Target, a lipocalin-like domain-containing protein from Sphingobacterium: MKILNLLSRLVLRRKSKSLEAKLIGKWRYVNTLSRVSTDGGEELITHYNNQNKVSIEFVEGNFVLVEDQLTYDSQVFKVEFHHDTLVLSHAQSEETYIRWEE

Starting design, an 83-residue minibinder: SLFERLAESLRDERAAFAAAGMDLDDVIEQLRESGEPVRKEVELPGGIILTVIAYRDEDGDLWIYIILRDPSKSPAALAAAAQ

Computed backbone of the complex, before any changes:
């Protein structure tokens, strides 16, 4: 059982380092998807922004990543990557970003 | 180029919206012409309500909100279905 616990920690650390490396860099906001329950029914809300600018830049020291949980700007997110797309999830919302190319 | 980026971000959605009776290009053009917020709403099969809201914020950035509402998932409707 001690070896299995050690192996699990080593695997989790390696995964976190891989995610950290992918996270570093500049990102542009694309959209937010939210699921909201209202008295008039369940709503799925997507809102888009057409800004052509860097929305977030992750550098060493401005975030904390533990496994797939990111703390940034005093908020906690779940991090997912889909090709060149970054998804940050919080509560019932998902924010989507694409990597900014200079 | 603002409207080009907005159009690109909605490219895959255009055909589905057009089939539903919602012309996203018309919404964007109305916003461009009037400068005022644009709101359009259509009812889809199954009683689903599609609402599109487009506006320009104080910084000049364009926003589009797309809302799909399912009234059959309201607390009242769900309670009735559970009986």
């Amino acid at each position: 059982m001690k070896i299995l616990n050690l192996l699990s920690r080593l695997v989790l650390r390696r995964k976190s380092k891989s995610l950290e490396a992918k996270l570093i860099g500049k990102w542009r906001y694309v959209n937010t998807l939210s699921r909201v329950s209202t008295d008039g029914g369940e709503e799925l809300i997507t809102h888009y922004n057409n800004q052509n600018k860097v929305s977030i830049e992750f550098v060493e020291g401005n975030f904390v990543l533990v496994e797939d949980q990111l703390t940034y700007d005093s908020q906690v997110f779940k991090v997912e990557f889909h090709h060149d797309t970054l998804v940050l999830s919080h509560a019932q919302s998902e924010e989507t970003y694409i990597r900014w190319e200079e | 180029s603002l409207f080009e980026r907005l159009a690109e971000s909605l490219r895959d959605e255009r055909a589905a919206f057009a089939a539903a009776g919602m012309d996203l290009d018309d919404v964007i053009e109305q916003l461009r012409e009037s400068g005022e917020p644009v709101r359009k709403e259509v009812e889809l099969p199954g009683g689903i309500i599609l609402t599109v809201i487009a506006y320009r914020d104080e910084d000049g950035d364009l926003w589009i909100y797309i809302i799909l509402r399912d009234p059959s998932k309201s607390p009242a409707a769900l309670a009735a279905a559970a009986q």

The site ran along an exposed target strand, E42 to N49, flanked by the T38–G41 loop and by N50 and Q51. The binder laid its third strand alongside, with backbone hydrogen bonds from L62, I64, I66, L68 and D70 to target N50, Y48, T46, L44 and E42, respectively. All structures and binding changes described here were computed, and none was measured.

## Mutant 1: W63E

Due to W63E, the predicted interaction was greatly reinforced. In the binder's pairing strand, tryptophan had rested against target N49, whereas glutamate hydrogen-bonded to target H47. A carboxylate probably suited this polar patch better than a bulky ring. This mutant became the current lead.

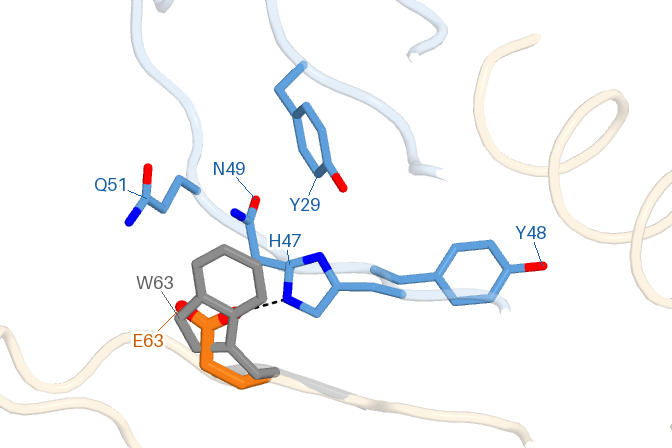
W63E with target Y29, H47, Y48, N49 and Q51, showing the old side chain in gray, the new one in orange and target residues in blue. In every panel, a dashed line is a polar contact in that particular model; the description keeps to bonds found in a majority of the models.

## Mutant 2: E63N/K73A/P75A/A82R

Mutant E63N/K73A/P75A/A82R behaved in the model as a compromised binder. Asparagine hydrogen-bonded to target H47 and N49, but the alanines gave up contacts with target E42 and D39, and position 82 stayed off the interface. Binder R69 also lost its salt bridge to target E43, and binder D61 its hydrogen bond to target Q51. These losses may have outweighed the new bonding.

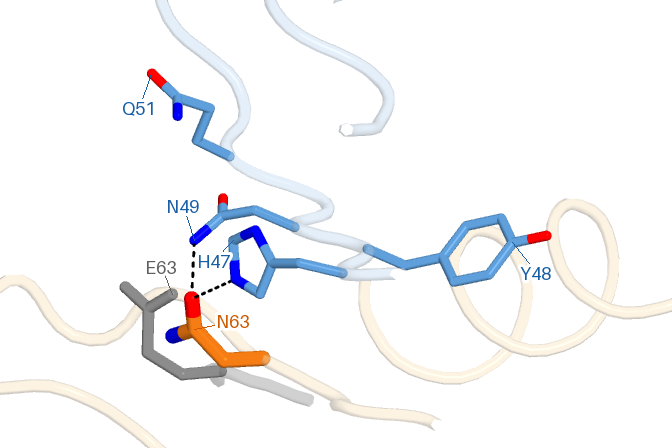
E63N with target H47, Y48, N49 and Q51.

## Mutant 3: R5G/K73E

When introduced into the current lead, R5G/K73E impaired predicted binding. Binder K73, in the loop after the pairing strand, had lain against target E42, while glutamate only grazed target G41. Charge repulsion was a plausible cause. Position 5 made no lasting contact, but glycine may have loosened the first helix, where L10 lost touch with target Y48.

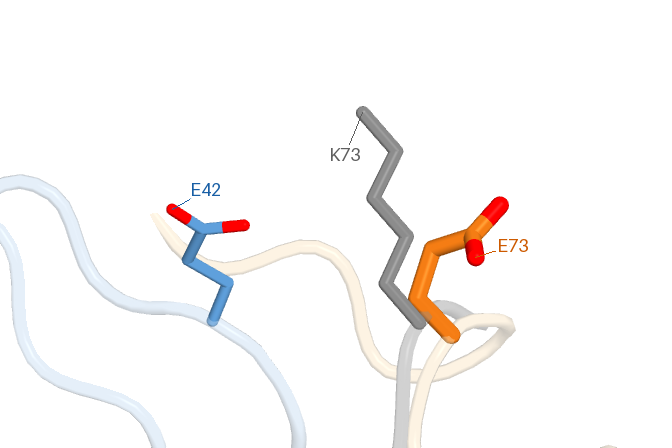
K73E with target E42.

## Mutant 4: R32L/Y65P

R32L/Y65P appeared severely detrimental to predicted binding, and no reliable bound structure emerged. Binder R32 had been off the interface, while Y65 had covered target I45 and H47. Proline was the likelier culprit, since it lacks a backbone NH and tends to distort a strand.

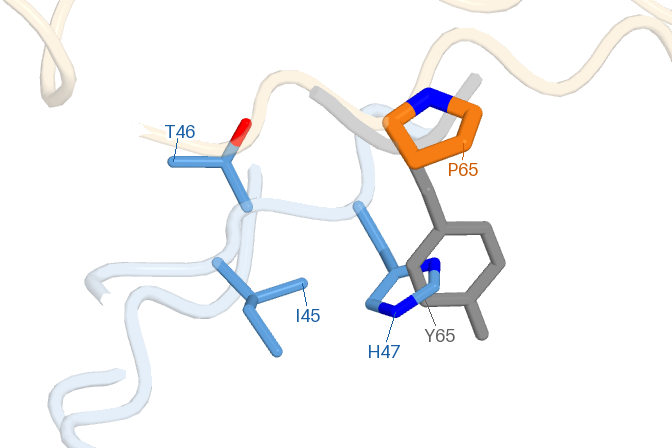
Y65P with target I45, T46 and H47.

## Mutant 5: D70L

D70L was annotated as strongly affinity-reducing in the model. The backbone hydrogen bond to target E42 survived, but the binder shifted, and its R69, K73 and P75 lost contacts with target G40, E42 and D39, respectively. Aspartate often stabilizes the turn at a strand's end, so it may have been holding the following loop in place.

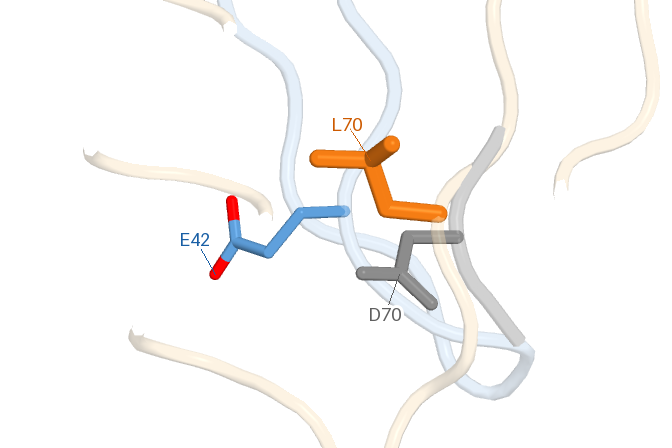
D70L with target E42.

## Mutant 6: E13L/I28L

On a quick pass, E13L/I28L seemed to help predicted binding. In the current lead, E13 in the second helix had no lasting target contact, whereas leucine settled against target Y48. Binder I64 also reached that ring, although L10 left it and L62 lost its backbone bond to target N50. Position 28 stayed off the interface. Better cover for Y48 was a plausible explanation, and both edits were carried forward.

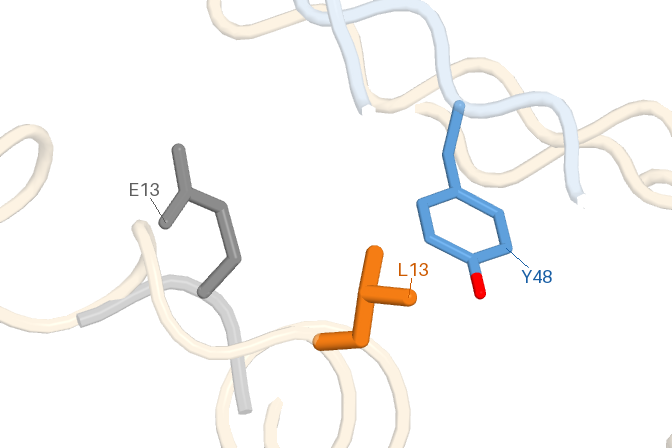
E13L with target Y48, with the old binder laid onto the new pose.

## Mutant 7: F3P

With F3P, the predicted interaction was essentially undisturbed. Phenylalanine in the binder's first helix had leaned on target L44, which proline only brushed. That hydrophobic contact seemed dispensable, but the edit was not kept.

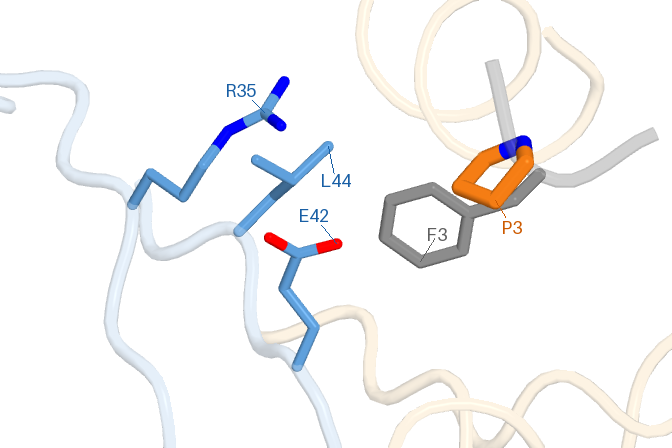
F3P with target R35, E42 and L44.

## Mutant 8: L13R/L24Y/S34D/L62F

Mutant L13R/L24Y/S34D/L62F behaved as an improved binder in the model. Phenylalanine, at the start of the pairing strand, stayed against target N50 and restored the backbone hydrogen bond to it. Arginine kept the contact with target Y48, suggesting that a long charged side chain could also cover the ring. Positions 24 and 34 lay off the interface, and binder R69 gained contact with target G41. No single edit could be credited, and all four entered the current lead.

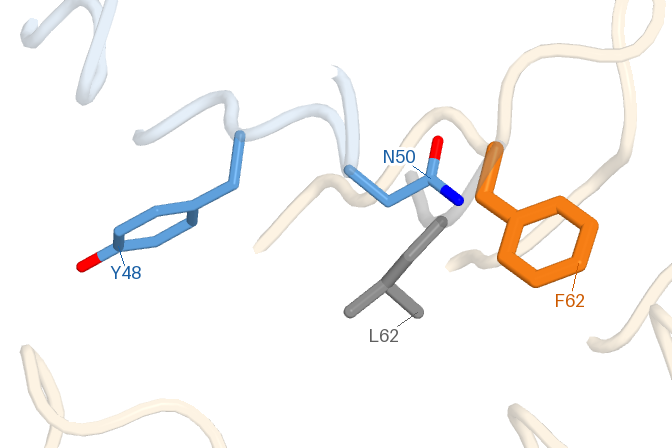
L62F with target Y48 and N50.

## Mutant 9: F3P/R11K

Introducing F3P/R11K had little effect on predicted binding. Proline again weakened the contact with target L44. Lysine, also in the first helix, preserved arginine's hydrogen bond to target Y48, as expected for a bond made through the binder's backbone. The current lead was retained.

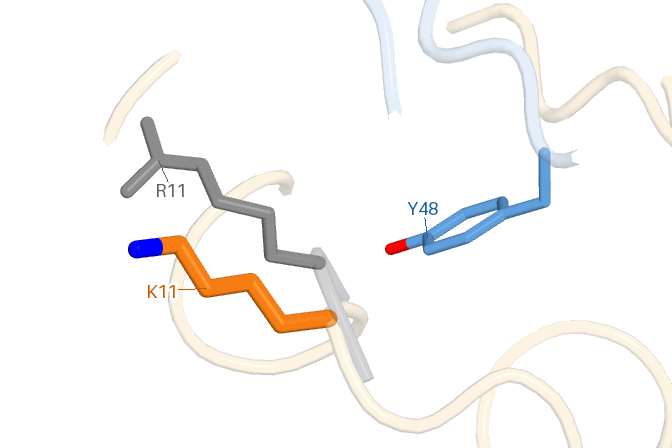
R11K with target Y48.

## Mutant 10: R69Y

R69Y appeared highly detrimental to predicted binding. Near the end of the binder's pairing strand, tyrosine reproduced arginine's hydrogen bond to the target G40 backbone and its contacts with G40, G41 and E43. It could not form the salt bridge to E43. As this edit stood alone, it pointed to the charge pair as a major contributor.

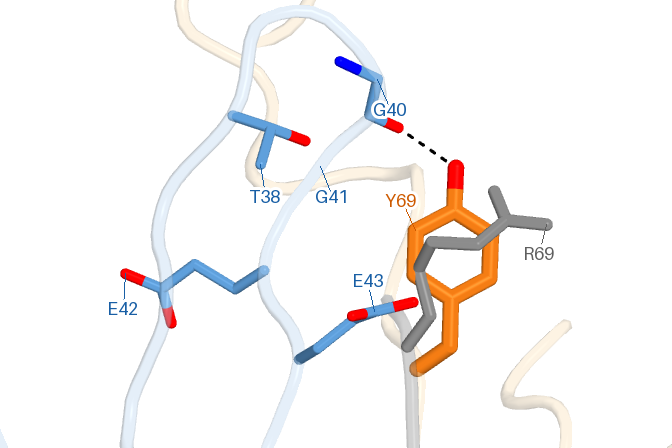
R69Y with target T38, G40, G41, E42 and E43.

## Mutant 11: I66V/R69H/S74N/P75R

The computed annotation for I66V/R69H/S74N/P75R was strongly affinity-reducing. Valine kept the backbone bond to target T46 and touched Y48. Asparagine moved from target G40 to bond with the D39 backbone, while arginine at 75 lost proline's contact with D39. Histidine, short and mostly uncharged, gave up the salt bridge to target E43, which probably explained part of the drop.

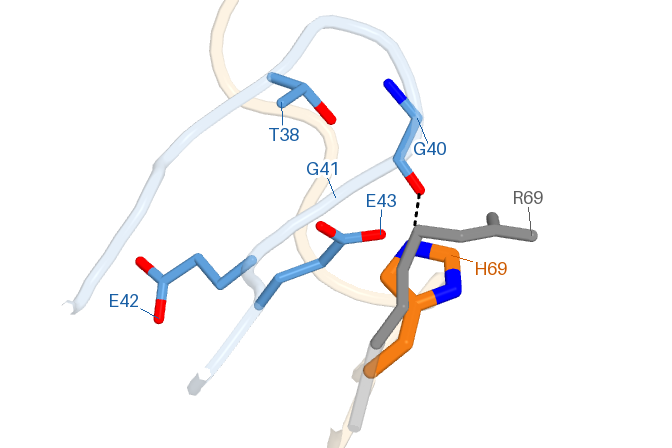
R69H with target T38, G40, G41, E42 and E43.

## Mutant 12: E4R/R13S/F62W/I64F

At a glance, E4R/R13S/F62W/I64F seemed to hurt predicted binding. Serine scarcely reached target Y48, where arginine had rested. Tryptophan still touched and hydrogen-bonded to target N50, but without the backbone-to-backbone pairing. Phenylalanine at 64 kept isoleucine's contacts with Y48, and position 4 made none. Thinner cover for the ring and a frayed strand end were both possible causes.

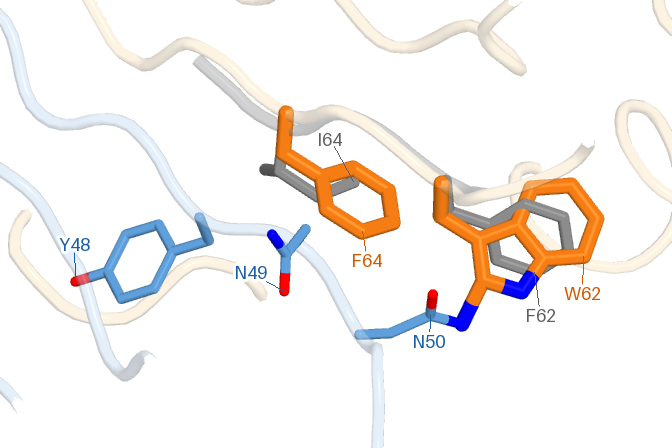
I64F and F62W with target Y48, N49 and N50.

## Mutant 13: F3Y/I64V/R69K/P75D

Due to F3Y/I64V/R69K/P75D, the modelled interaction was undermined. Tyrosine added a hydrogen bond to the target L44 backbone, but the smaller valine no longer rested against target Y48. Lysine, although positive, formed neither the salt bridge to target E43 nor the bond to G40, suggesting that arginine's reach and shape mattered. Aspartate at 75 also put a like charge near target D39.

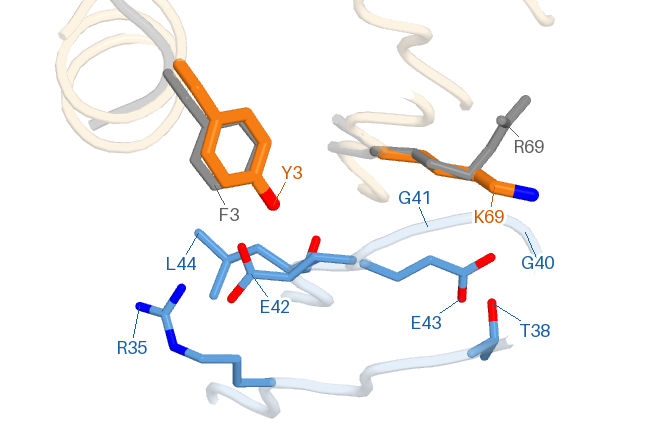
R69K and F3Y with target R35, T38, G40, G41, E42, E43 and L44.

## Mutant 14: D61Q/I67Y/D70Y/P75H

Mutant D61Q/I67Y/D70Y/P75H was predicted to be a badly compromised binder, and could not be placed on the target with confidence. The replaced residues had engaged target Q51 (D61), E43 and I45 (I67), E42 (D70) and D39 (P75). Losing D70 was a reasonable suspect after D70L, though the other edits could have contributed.

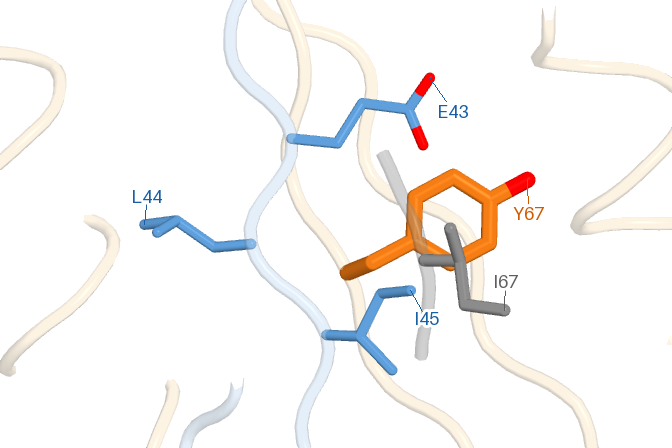
I67Y with target E43, L44 and I45.

## Mutant 15: V27T

When introduced into the current lead, V27T left predicted binding about the same. This position in the binder's third helix made no lasting target contact with either of these similarly shaped side chains. The edit was not adopted.

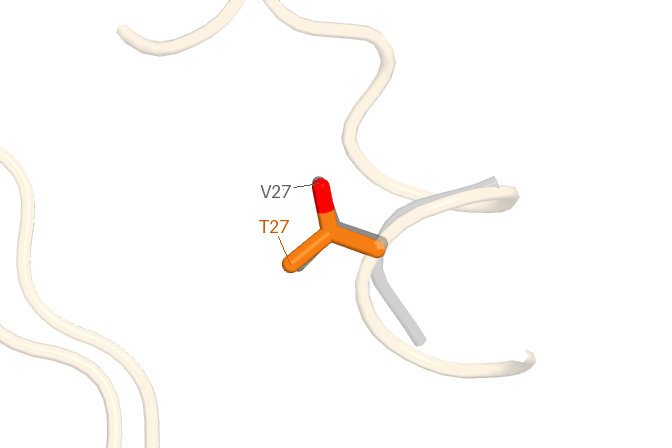
V27T, with no target residue close enough to be drawn.

## Mutant 16: R11I/I64L/R69Y/S74Q

R11I/I64L/R69Y/S74Q appeared very detrimental to modelled binding. Positions 11 and 64 kept their contacts with target Y48, while glutamine lost serine's contact with target G40. Tyrosine again removed the salt bridge to target E43, and a new one between binder K73 and target E42 did not make up the deficit. R69Y alone had already caused a large predicted loss.

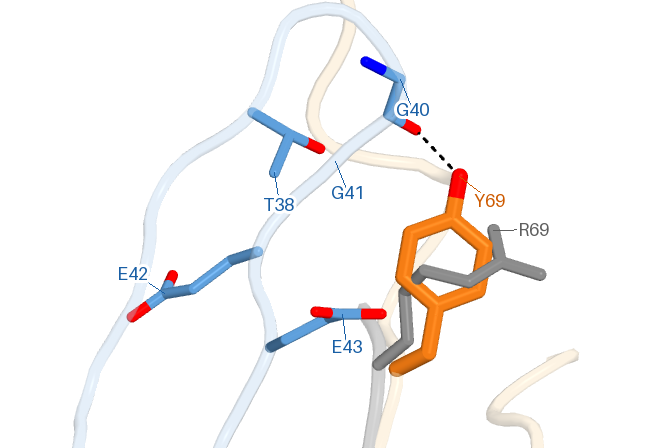
R69Y with target T38, G40, G41, E42 and E43.

## Mutant 17: E4Q/I64S/Y65F/I67L

The model marked E4Q/I64S/Y65F/I67L as sharply affinity-reducing. Position 4 stayed off the interface, but each strand edit shed a side-chain contact: serine with target Y48, phenylalanine with I45, and leucine with E43. Binder F62 and R69 also lost hydrogen bonds to target N50 and G40, and binder R11 switched from target Y48 to N31. The pairing seemed to have loosened at both ends.

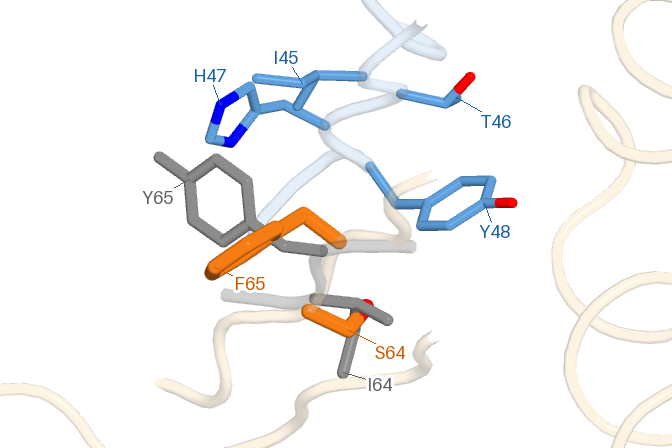
I64S and Y65F with target I45, T46, H47 and Y48.

## Mutant 18: R11K/I64W/R69H/S74E

On a quick pass, R11K/I64W/R69H/S74E seemed to hurt predicted binding badly, leaving no trustworthy complex to inspect. R11K had been tolerated earlier. The other edits removed the arginine paired with target E43, put a bulky ring beside target Y48 and brought an acid toward target D39. Any of these could have been responsible.

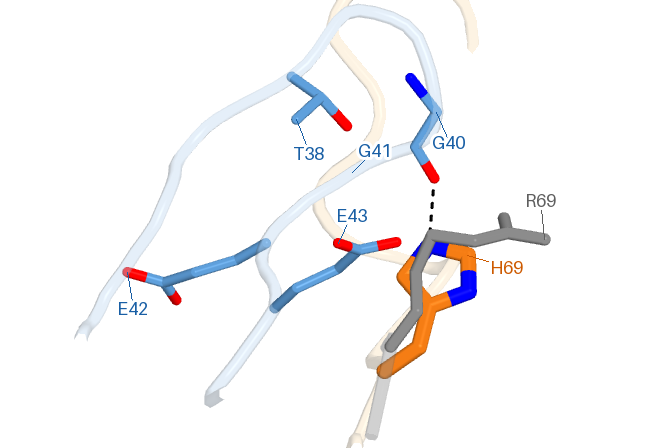
R69H with target T38, G40, G41, E42 and E43.

## Mutant 19: V52I/F62L/Y65E/K73T

With V52I/F62L/Y65E/K73T, the predicted interaction was weakened. Leucine lost phenylalanine's contact and backbone bond with target N50, and glutamate kept tyrosine's contact with target H47 but not I45. Threonine added a bond to the target E42 backbone, and position 52 stayed off the interface. The losses along the pairing strand probably dominated.

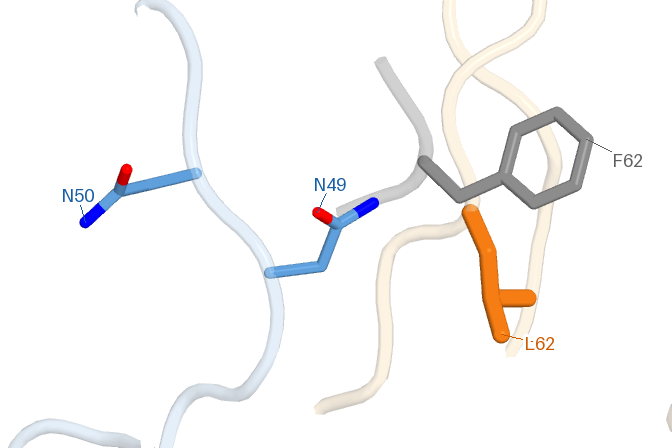
F62L with target N49 and N50.

## What the predictions favored

The best design overall was mutant 8, which differed from the start by E13R/L24Y/I28L/S34D/L62F/W63E. It had a confidently modelled interface and was predicted to bind far better than the starting design.

Final sequence: SLFERLAESLRDRRAAFAAAGMDYDDVLEQLREDGEPVRKEVELPGGIILTVIAYRDEDGDFEIYIILRDPSKSPAALAAAAQ

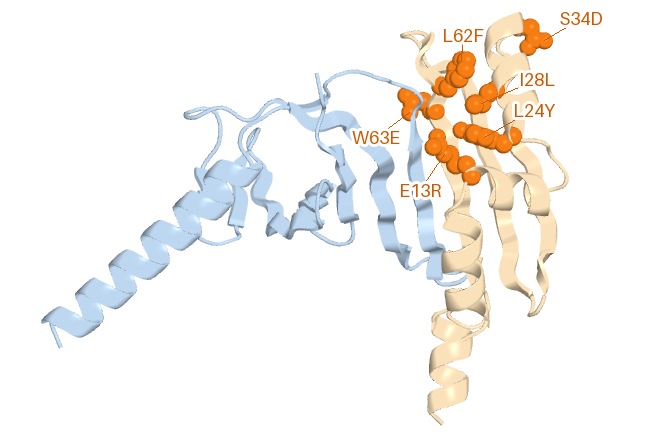
The final complex, with the target in pale blue, the binder in pale orange and side chains that differ from the start as orange spheres.

The predictions favored an unbroken binder strand paired with target E42 to N50. Single edits gave the clearest preferences: glutamate over tryptophan at binder 63, facing target H47; arginine at 69, bridging to target E43; and aspartate at 70, apparently supporting the next loop.

Evidence from combined edits was less certain. It favored side chains large enough to cover target Y48, such as leucine or arginine at binder 13 and isoleucine at 64, along with F62 against target N50, and Y65 and I67 over target I45. Binder positions 3 and 27 tolerated the single edits tried.

The predictions argued against replacing binder R69 or D70 and, more tentatively, against proline within the pairing strand, small residues around target Y48, and acidic residues at binder 73 to 75, close to target D39 and E42.